# Side-chain edits in an antibody Fv modelled against a RapZ C-terminal domain protein

The starting design is an antibody Fv that sits against a largely helical face of its target, a RapZ C-terminal domain-containing protein from Pseudonocardiaceae. All structures and changes in binding described here are computed, and none has been measured.

Target: MRIVSFGYLHGEPPAADLVVDVRQLLRDPARARNGGLLDLDGRNWMVRDAVMTTPGAVELVHGLYHGVFHLCVIAFKPVTVAFGCAGGRHRSVALAEHLAHLLATDPMGNGGNPVPAQVEHLHVHLPRVLRDGDDNREAGR

Starting design: VH: QVQLQQSGAELVRPGTSVKISCKASGYGSSKQSIGWVKQRPGHGLEWIGDIFIFSGLTNYNEKFKGKATLTADTSSSTAYMQLSSLTSEDSAVYFCATLRDGDIYWGQGTTLTVSS VL: DIQMTQSSSSFSVSLGDRTTITCKASEDIKNALAWFQQKPGNAPRLLISGASTLQTGVPSRFSGSGSGKDYTLSITSLQTEDVATYYCQQYYSEPPTFGGGTKLEIK

Here is the predicted structure of the unmutated complex.
């Protein structure tokens, strides 16, 4: 099974069985006053923590974790899940890492058979896109 | 408000292993990540790694891979750090810490003494 | 790893004086810098994040400044409770790394 993170500002969503667009579902992790999170990526502890403590983030990953087992059975093929945020460096990276870890370790007891997942971060290495007010949120809202 | 309570001081022999606990309590404590920091006189502070209690997802400072193993128990909101193949260089105070709403909260510290 | 240097290991200063503590990074850390206060026997306490943002409950006599590689913690009107060791930390690049600390003492 394959889990992919990407940024909508860097291109179209990759081919996937499930595309999770978190731009409007989860708040920007740069909600802290200092603003220092903008130049960090989703592997940084402060960014990882800010994403996963965003209201709904843990619940989203938990729901996807349980649902993925059913998708694999129904589809009779390798399942690909893609997470998209604006820049592909923060929310999508952290969520992809967590889902992959949950599937690989089965800590919630979904039959005791871990599902190995390959994680690919398409845009984590790219620079921040220069837009006023583009803090990994959709501009112009 | 989150609070972190660490296990007590340890006196151990070289070549053994030790497991230090960090129990998080308070609202939303099972959704927190726990970071670990080593403090040794003359060597300052060193970040060891972090673990998300919810998922068990870990990240390590490369320097501590093979030395430290981070685990968590979601139901008790407790993080653990096991240190292996202990030497005198592992003698230090170890802190756990968590981030919440732009602030950092610390455990009280656990003193480890490795002595022959 | 990014190296963090605090060139002074200790200062002796008088009550009510202004003092500054400096911290230099080996590369640009984009203001991803924190200052911690630690008293003997206690855990560190976060004072400043983002180079200049005071944490809630930190007295206004503390301030942070700097950019790029060079950062400063300033304490005006020094108080007895400010006797501590002060650490800078970068959190721009993993792993987060700390300066060696600067011990502040009252004359």
């Amino acid at each position: 099974m394959r889990i992919v993170s990407f940024g909508y500002l860097h291109g179209e969503p990759p081919a996937a069985d499930l595309v999770v667009d978190v731009r409007q579902l989860l708040r920007d992790p740069a909600r802290a006053r200092n603003g220092g999170l903008l130049d960090l990526d989703g592997r940084n502890w402060m960014v990882r923590d800010a994403v996963m403590t965003t209201p709904g983030a843990v619940e989203l990953v938990h729901g996807l974790y349980h649902g993925v087992f059913h998708l694999c059975v129904i589809a009779f093929k390798p399942v690909t899940v893609a997470f998209g945020c604006a820049g592909g460096r923060h929310r999508s990276v952290a969520l992809a890492e967590h889902l992959a870890h949950l599937l690989a370790t089965d800590p919630m007891g979904n039959g005791g058979n871990p599902v190995p997942a390959q994680v690919e971060h398409l845009h984590v290495h790219l620079p921040r896109v220069l837009r006023d007010g583009d803090d990994n949120r959709e501009a112009g809202r | 408000q989150v609070q972190l309570q660490q296990s007590g001081a340890e006196l151990v022999r070289p070549g053994t292993s030790v497991k230090i606990s960090c129990k998080a309590s308070g609202y939303g404590s099972s959704k927190q990540s726990i970071g670990w920091v080593k403090q040794r006189p003359g060597h300052g502070l060193e970040w060891i790694g972090d673990i998300f209690i919810f998922s068990g997802l870990t990240n390590y400072n490369e320097k501590f891979k093979g030395k430290a193993t981070l685990t968590a128990d979601t139901s008790s909101s407790t993080a653990y750090m096991q240190l292996s193949s202990l030497t005198s260089e592992d003698s230090a105070v170890y802190f756990c810490a968590t981030l919440r709403d732009g602030d950092i909260y610390w455990g009280q510290g656990t003193t480890l003494t490795v002595s022959s | 790893d990014i190296q963090m240097t605090q060139s002074s290991s200790s200062f002796s200063v008088s009550l009510g004086d202004r003092t500054t503590i400096t911290c230099k990074a080996s590369e640009d850390i984009k203001n991803a810098l924190a200052w911690f206060q630690q008293k003997p026997g206690n855990a560190p306490r976060l004072l400043i994040s983002g180079a200049s943002t005071l944490q809630t409950g930190v007295p206004s006599r503390f301030s942070g400044s700097g950019s790029g590689k060079d950062y400063t913690l300033s304490i005006t009107s020094l108080q007895t409770e400010d006797v501590a060791t002060y650490y800078c930390q970068q959190y721009y690049s993993e792993p987060p790394t700390f300066g060696g600390g600067t011990k502040l003492e009252i004359k």

Binder residues carry the prefix H: or L: for the heavy or light chain, and target residues carry none. Numbering is sequential along each chain and follows no antibody scheme.

CDR-H2 lies across the target's helices, with H:F52 against M52 and H98, H:F54 against V58 and H62, and the backbone of H:S55, H:G56 and H:L57 hydrogen-bonded to H101. Salt bridges join H:K31 to E59 and H:D50 to R48. H:S33 and H:L99 meet W45 and D49, while the light chain reaches the loops around N34, L40 and N44. Each round edits the best design so far, called the reference, and is compared with it.

## Round 1: H:Q32L

Against the reference, H:Q32L is predicted to be far worse. The glutamine, in CDR-H1, only grazes T53, and with leucine the complex cannot be placed with confidence. So marginal a contact does not explain the loss, though a branched, nonpolar side chain might disturb the neighbouring H:K31 and H:S33. The edit is discarded.

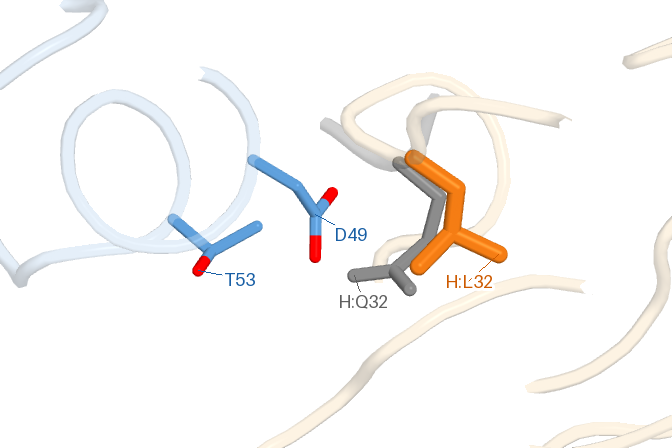
H:Q32L near D49 and T53, with the old side chain in gray, the new one in orange and target residues in blue. The close-ups each come from a single predicted structure, whose polar contacts are dashed; the discussion ignores those that don't recur across predictions.

## Round 2: H:L99F

With H:L99F, the modelled association improves. In CDR-H3, leucine packs against W45, M46 and D49, whereas phenylalanine keeps only W45 and M46. The light chain also loses packing on N34 and L40 and a hydrogen bond to the W45 backbone. The gain may therefore reflect quality of fit, since a flat ring suits tryptophan and methionine neighbours. This variant becomes the reference.

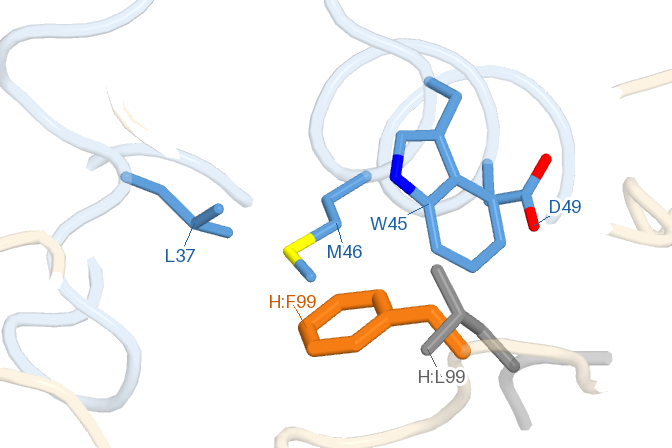
H:L99F with target residues L37, W45, M46 and D49.

## Round 3: H:I104M

The H:I104M variant is expected to lose much of its affinity. The isoleucine, also in CDR-H3, is in only faint contact with M46, and methionine yields no reliable pose. Possibly the stiffer, β-branched residue supports the loop, a role that target contacts would not reveal. H:I104 stays.

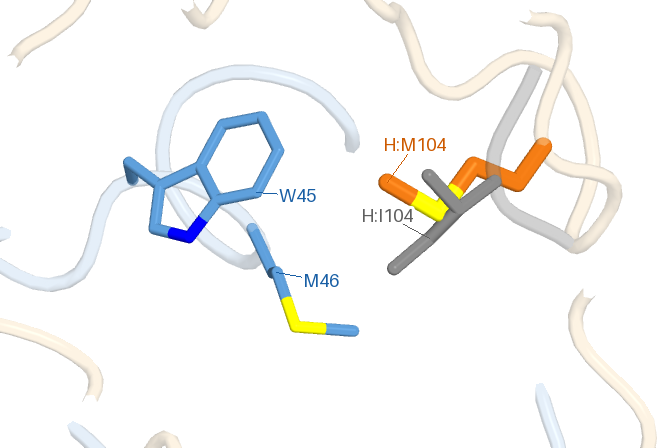
H:I104M beside W45 and M46.

## Round 4: L:Y92R

L:Y92R compares very poorly with the reference in predicted binding. The CDR-L3 tyrosine brushes D39 and L40. Arginine could in principle pair with the aspartate, but no dependable complex emerges to show such a pairing, and the cause is unclear. The reference is unchanged.

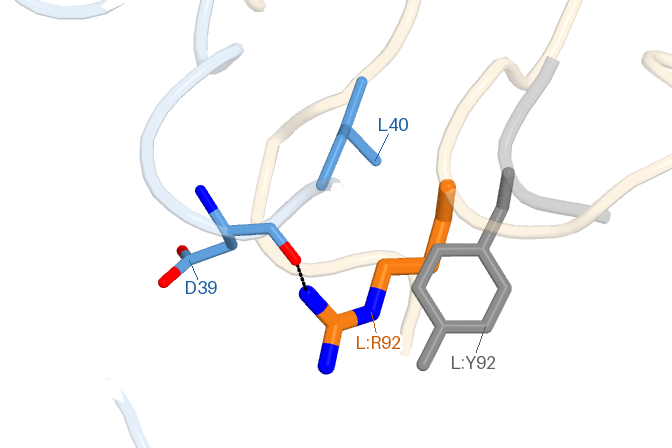
L:Y92R beside D39 and L40.

## Round 5: H:F54W

With H:F54W, the computed association deteriorates. Phenylalanine in CDR-H2 rests on V58 and H62; the larger indole keeps V58, gives up H62 and reaches M52, V61, H98 and L102. Nearby, H:S55 loses L102 but gains a hydrogen bond to H98, while H:S33 gains one to W45 and H:F52 picks up R48. Wider contact does not bring a better prediction here, and the edit is not carried into the next round.

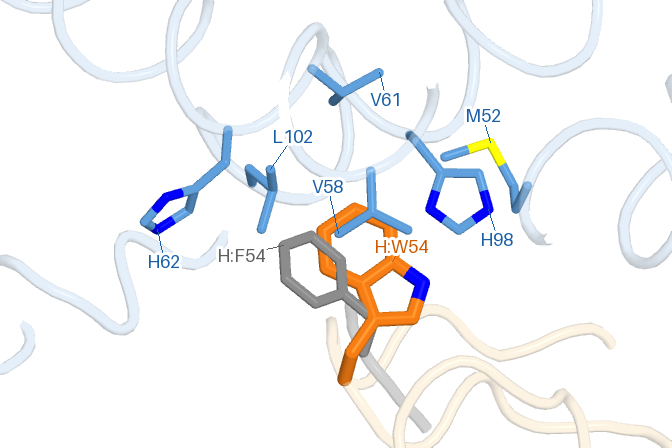
H:F54W among M52, V58, V61, H62, H98 and L102.

## Round 6: L:T53Y

The L:T53Y variant is predicted to keep roughly the affinity of the reference. The CDR-L2 threonine just reaches N34, and tyrosine finds no lasting contact with the target. This position appears peripheral, with room for a ring but little to gain from one. Threonine is retained.

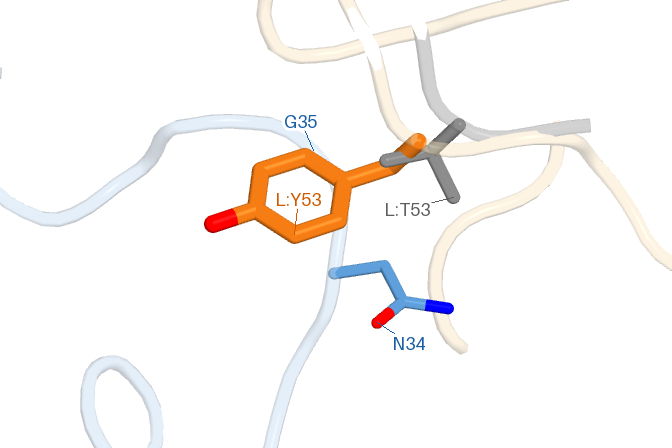
L:T53Y near N34 and G35.

## Round 7: H:F99M

Relative to the reference, H:F99M is computed to be much worse. The ring that packs on W45 and M46 gives way to a flexible chain, and the pose becomes uncertain. As methionine is also nonpolar, hydrophobicity alone seems insufficient here. The edit is dropped.

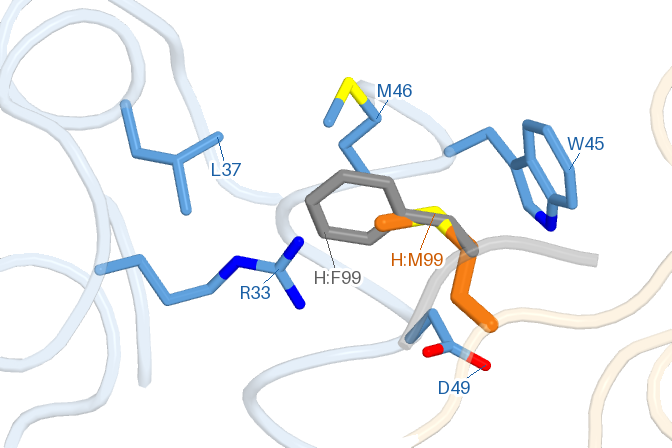
H:F99M with R33, L37, W45, M46 and D49.

## Round 8: H:F52Y

With H:F52Y, the predicted association weakens sharply. The CDR-H2 phenylalanine packs against M52 and H98, and tyrosine leaves no trustworthy binding mode. The only addition is a hydroxyl group, which may lack either space or a hydrogen-bonding partner between these helices. H:F52 remains.

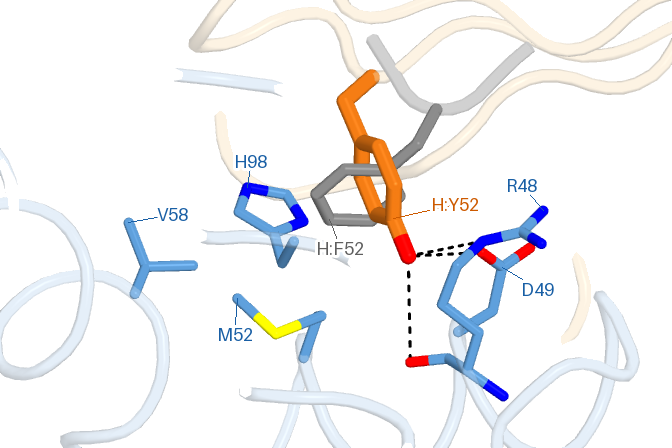
H:F52Y among R48, D49, M52, V58 and H98.

## Round 9: H:F99I

The H:F99I variant is expected to suffer a large loss of affinity. In place of the ring's packing on W45 and M46, there is no well-defined complex. Its isomer leucine does give a pose in the starting design, which suggests that shape matters more than volume, and that branching close to the backbone fits badly. The reference stands.

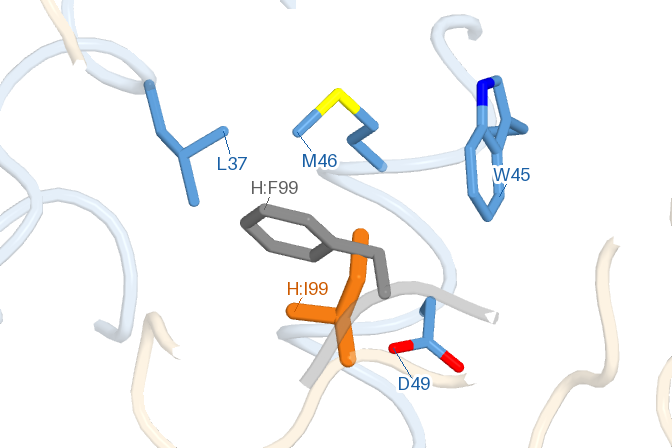
H:F99I with L37, W45, M46 and D49.

## Round 10: L:A32V

Set beside the reference, L:A32V is far worse in the prediction. The CDR-L1 alanine has no persistent target contact, yet valine prevents a confident placement. Lost contacts cannot account for this, although the added bulk may crowd its surroundings. Alanine is kept.

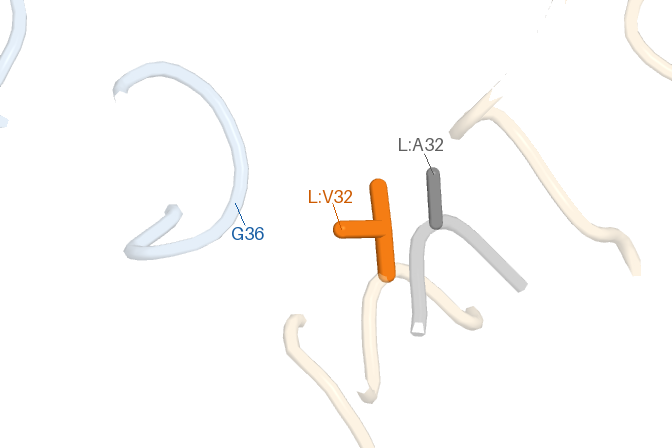
L:A32V near G36.

## Round 11: H:L57Q

With H:L57Q, the modelled association deteriorates severely. In the reference, this CDR-H2 leucine packs on R48, E97, H98 and H101, and its backbone hydrogen-bonds to H101. Glutamine gives no credible pose. Although these neighbours are polar or charged, their methylene groups and ring faces probably favor a nonpolar partner. The edit is set aside.

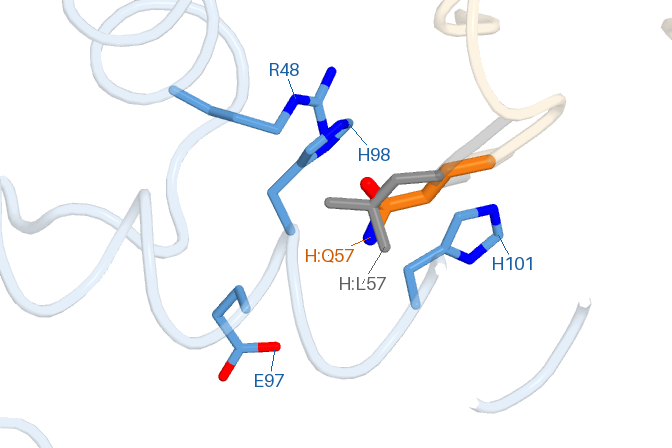
H:L57Q among R48, E97, H98 and H101.

## Round 12: L:A32N + L:E94D

The L:A32N + L:E94D variant is predicted to lose affinity heavily. Beforehand, L:A32 makes no steady contact and L:E94, in CDR-L3, hydrogen-bonds to N44; afterwards, the pose is unresolved. Aspartate may be too short to reach N44, and asparagine, like valine, may be too large to replace the alanine. The two effects cannot be separated, and neither edit is kept.

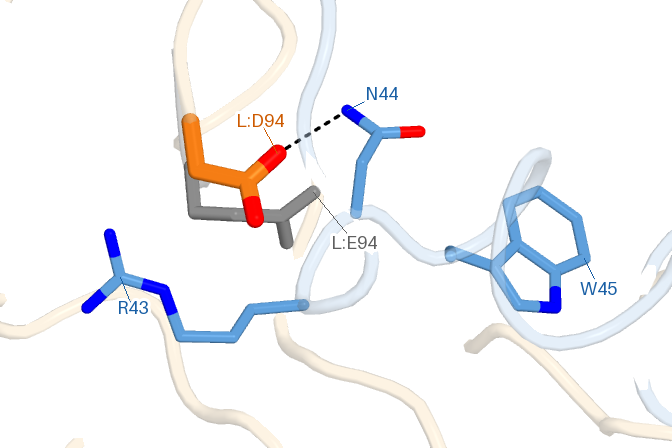
L:E94D with R43, N44 and W45.

## Round 13: H:F54W + H:F99P

H:F54W + H:F99P is computed to bind better than the reference. The tryptophan now retains both V58 and H62 while extending to M52, V61, L102 and M108. Proline keeps W45 and M46 and restores contact with D49. In addition, H:F52 gains V58, H:N59 gains R48 and H:S55 hydrogen-bonds to H98, while L:Y91 loses a hydrogen bond to the G35 backbone.

Tryptophan alone is unfavorable in round 5, and proline is never tried alone, so the gain belongs to the pair. One interpretation is that the compact, rigid proline lets the heavy chain settle in a way that accommodates the indole. Both edits enter the reference.

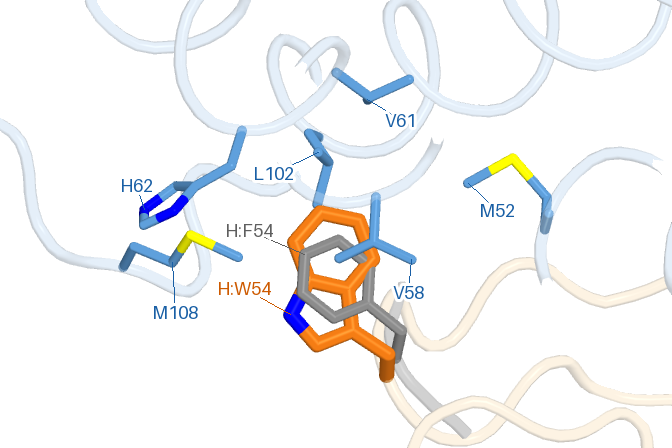
H:F54W among M52, V58, V61, H62, L102 and M108.

## Round 14: L:Y92K

With L:Y92K, the predicted association improves. Tyrosine lightly touches D39 and L40, and lysine only grazes L40. No salt bridge to D39 appears, so the contacts leave the gain unexplained. Arginine fares badly here in round 4, on a different heavy chain, which cautions against crediting positive charge alone. The edit is kept.

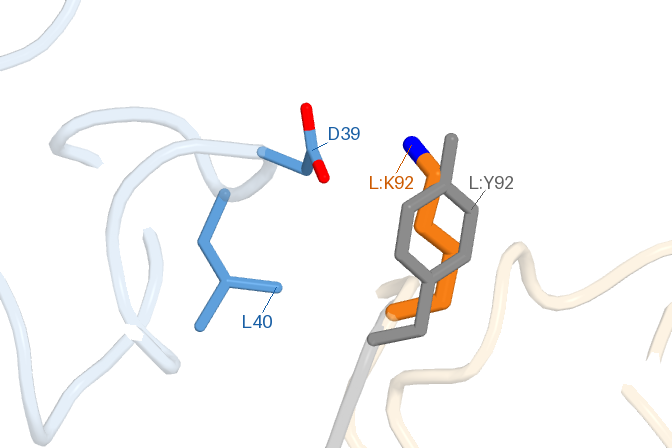
L:Y92K beside D39 and L40.

## The final design and what the target favors

The best design overall carries H:F54W + H:L99P + L:Y92K relative to the start. Its interface is confidently modelled, and it is predicted to bind far better than the starting design.

Final design: VH: QVQLQQSGAELVRPGTSVKISCKASGYGSSKQSIGWVKQRPGHGLEWIGDIFIWSGLTNYNEKFKGKATLTADTSSSTAYMQLSSLTSEDSAVYFCATPRDGDIYWGQGTTLTVSS VL: DIQMTQSSSSFSVSLGDRTTITCKASEDIKNALAWFQQKPGNAPRLLISGASTLQTGVPSRFSGSGSGKDYTLSITSLQTEDVATYYCQQYKSEPPTFGGGTKLEIK

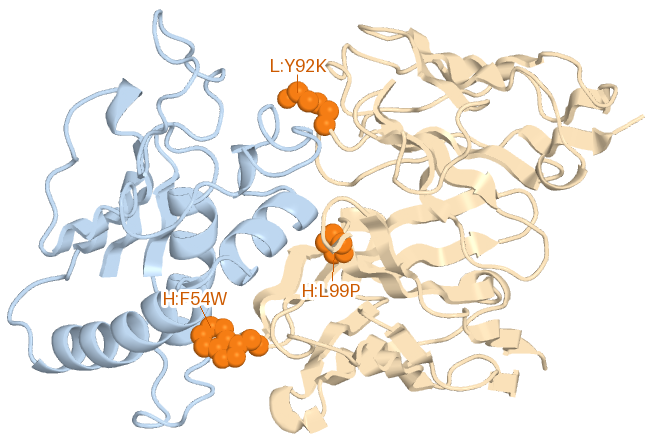
The final complex, with the target in pale blue, the binder in pale orange and the side chains that differ from the start as orange spheres.

The predictions favor an interface carried by nonpolar CDR-H2 side chains on the target's helices: phenylalanine at H:52 against M52 and H98, and leucine at H:57 against E97, H98 and H101. Against W45 and M46, H:99 does best with a ring, either phenylalanine or proline in combination with H:W54. That tryptophan fills the patch around V58, H62 and L102, but is favored only alongside the proline.

Around this core, the final model retains the H:K31–E59 and H:D50–R48 salt bridges, the H:S33 hydrogen bond to D49, the CDR-H2 backbone bonds to H101, and the bonds from L:Y91 and L:E94 to N44. None of these is tested in isolation. At the edge, lysine is favored at L:92 and tyrosine at L:53 makes little difference.

The predictions disfavor added polarity at H:52 or H:57, methionine or isoleucine at H:99, arginine at L:92 in the setting tried, and extra bulk at L:32. They also favor leaving H:Q32 and H:I104 in place, since a residue that scarcely meets the target is not necessarily free to change.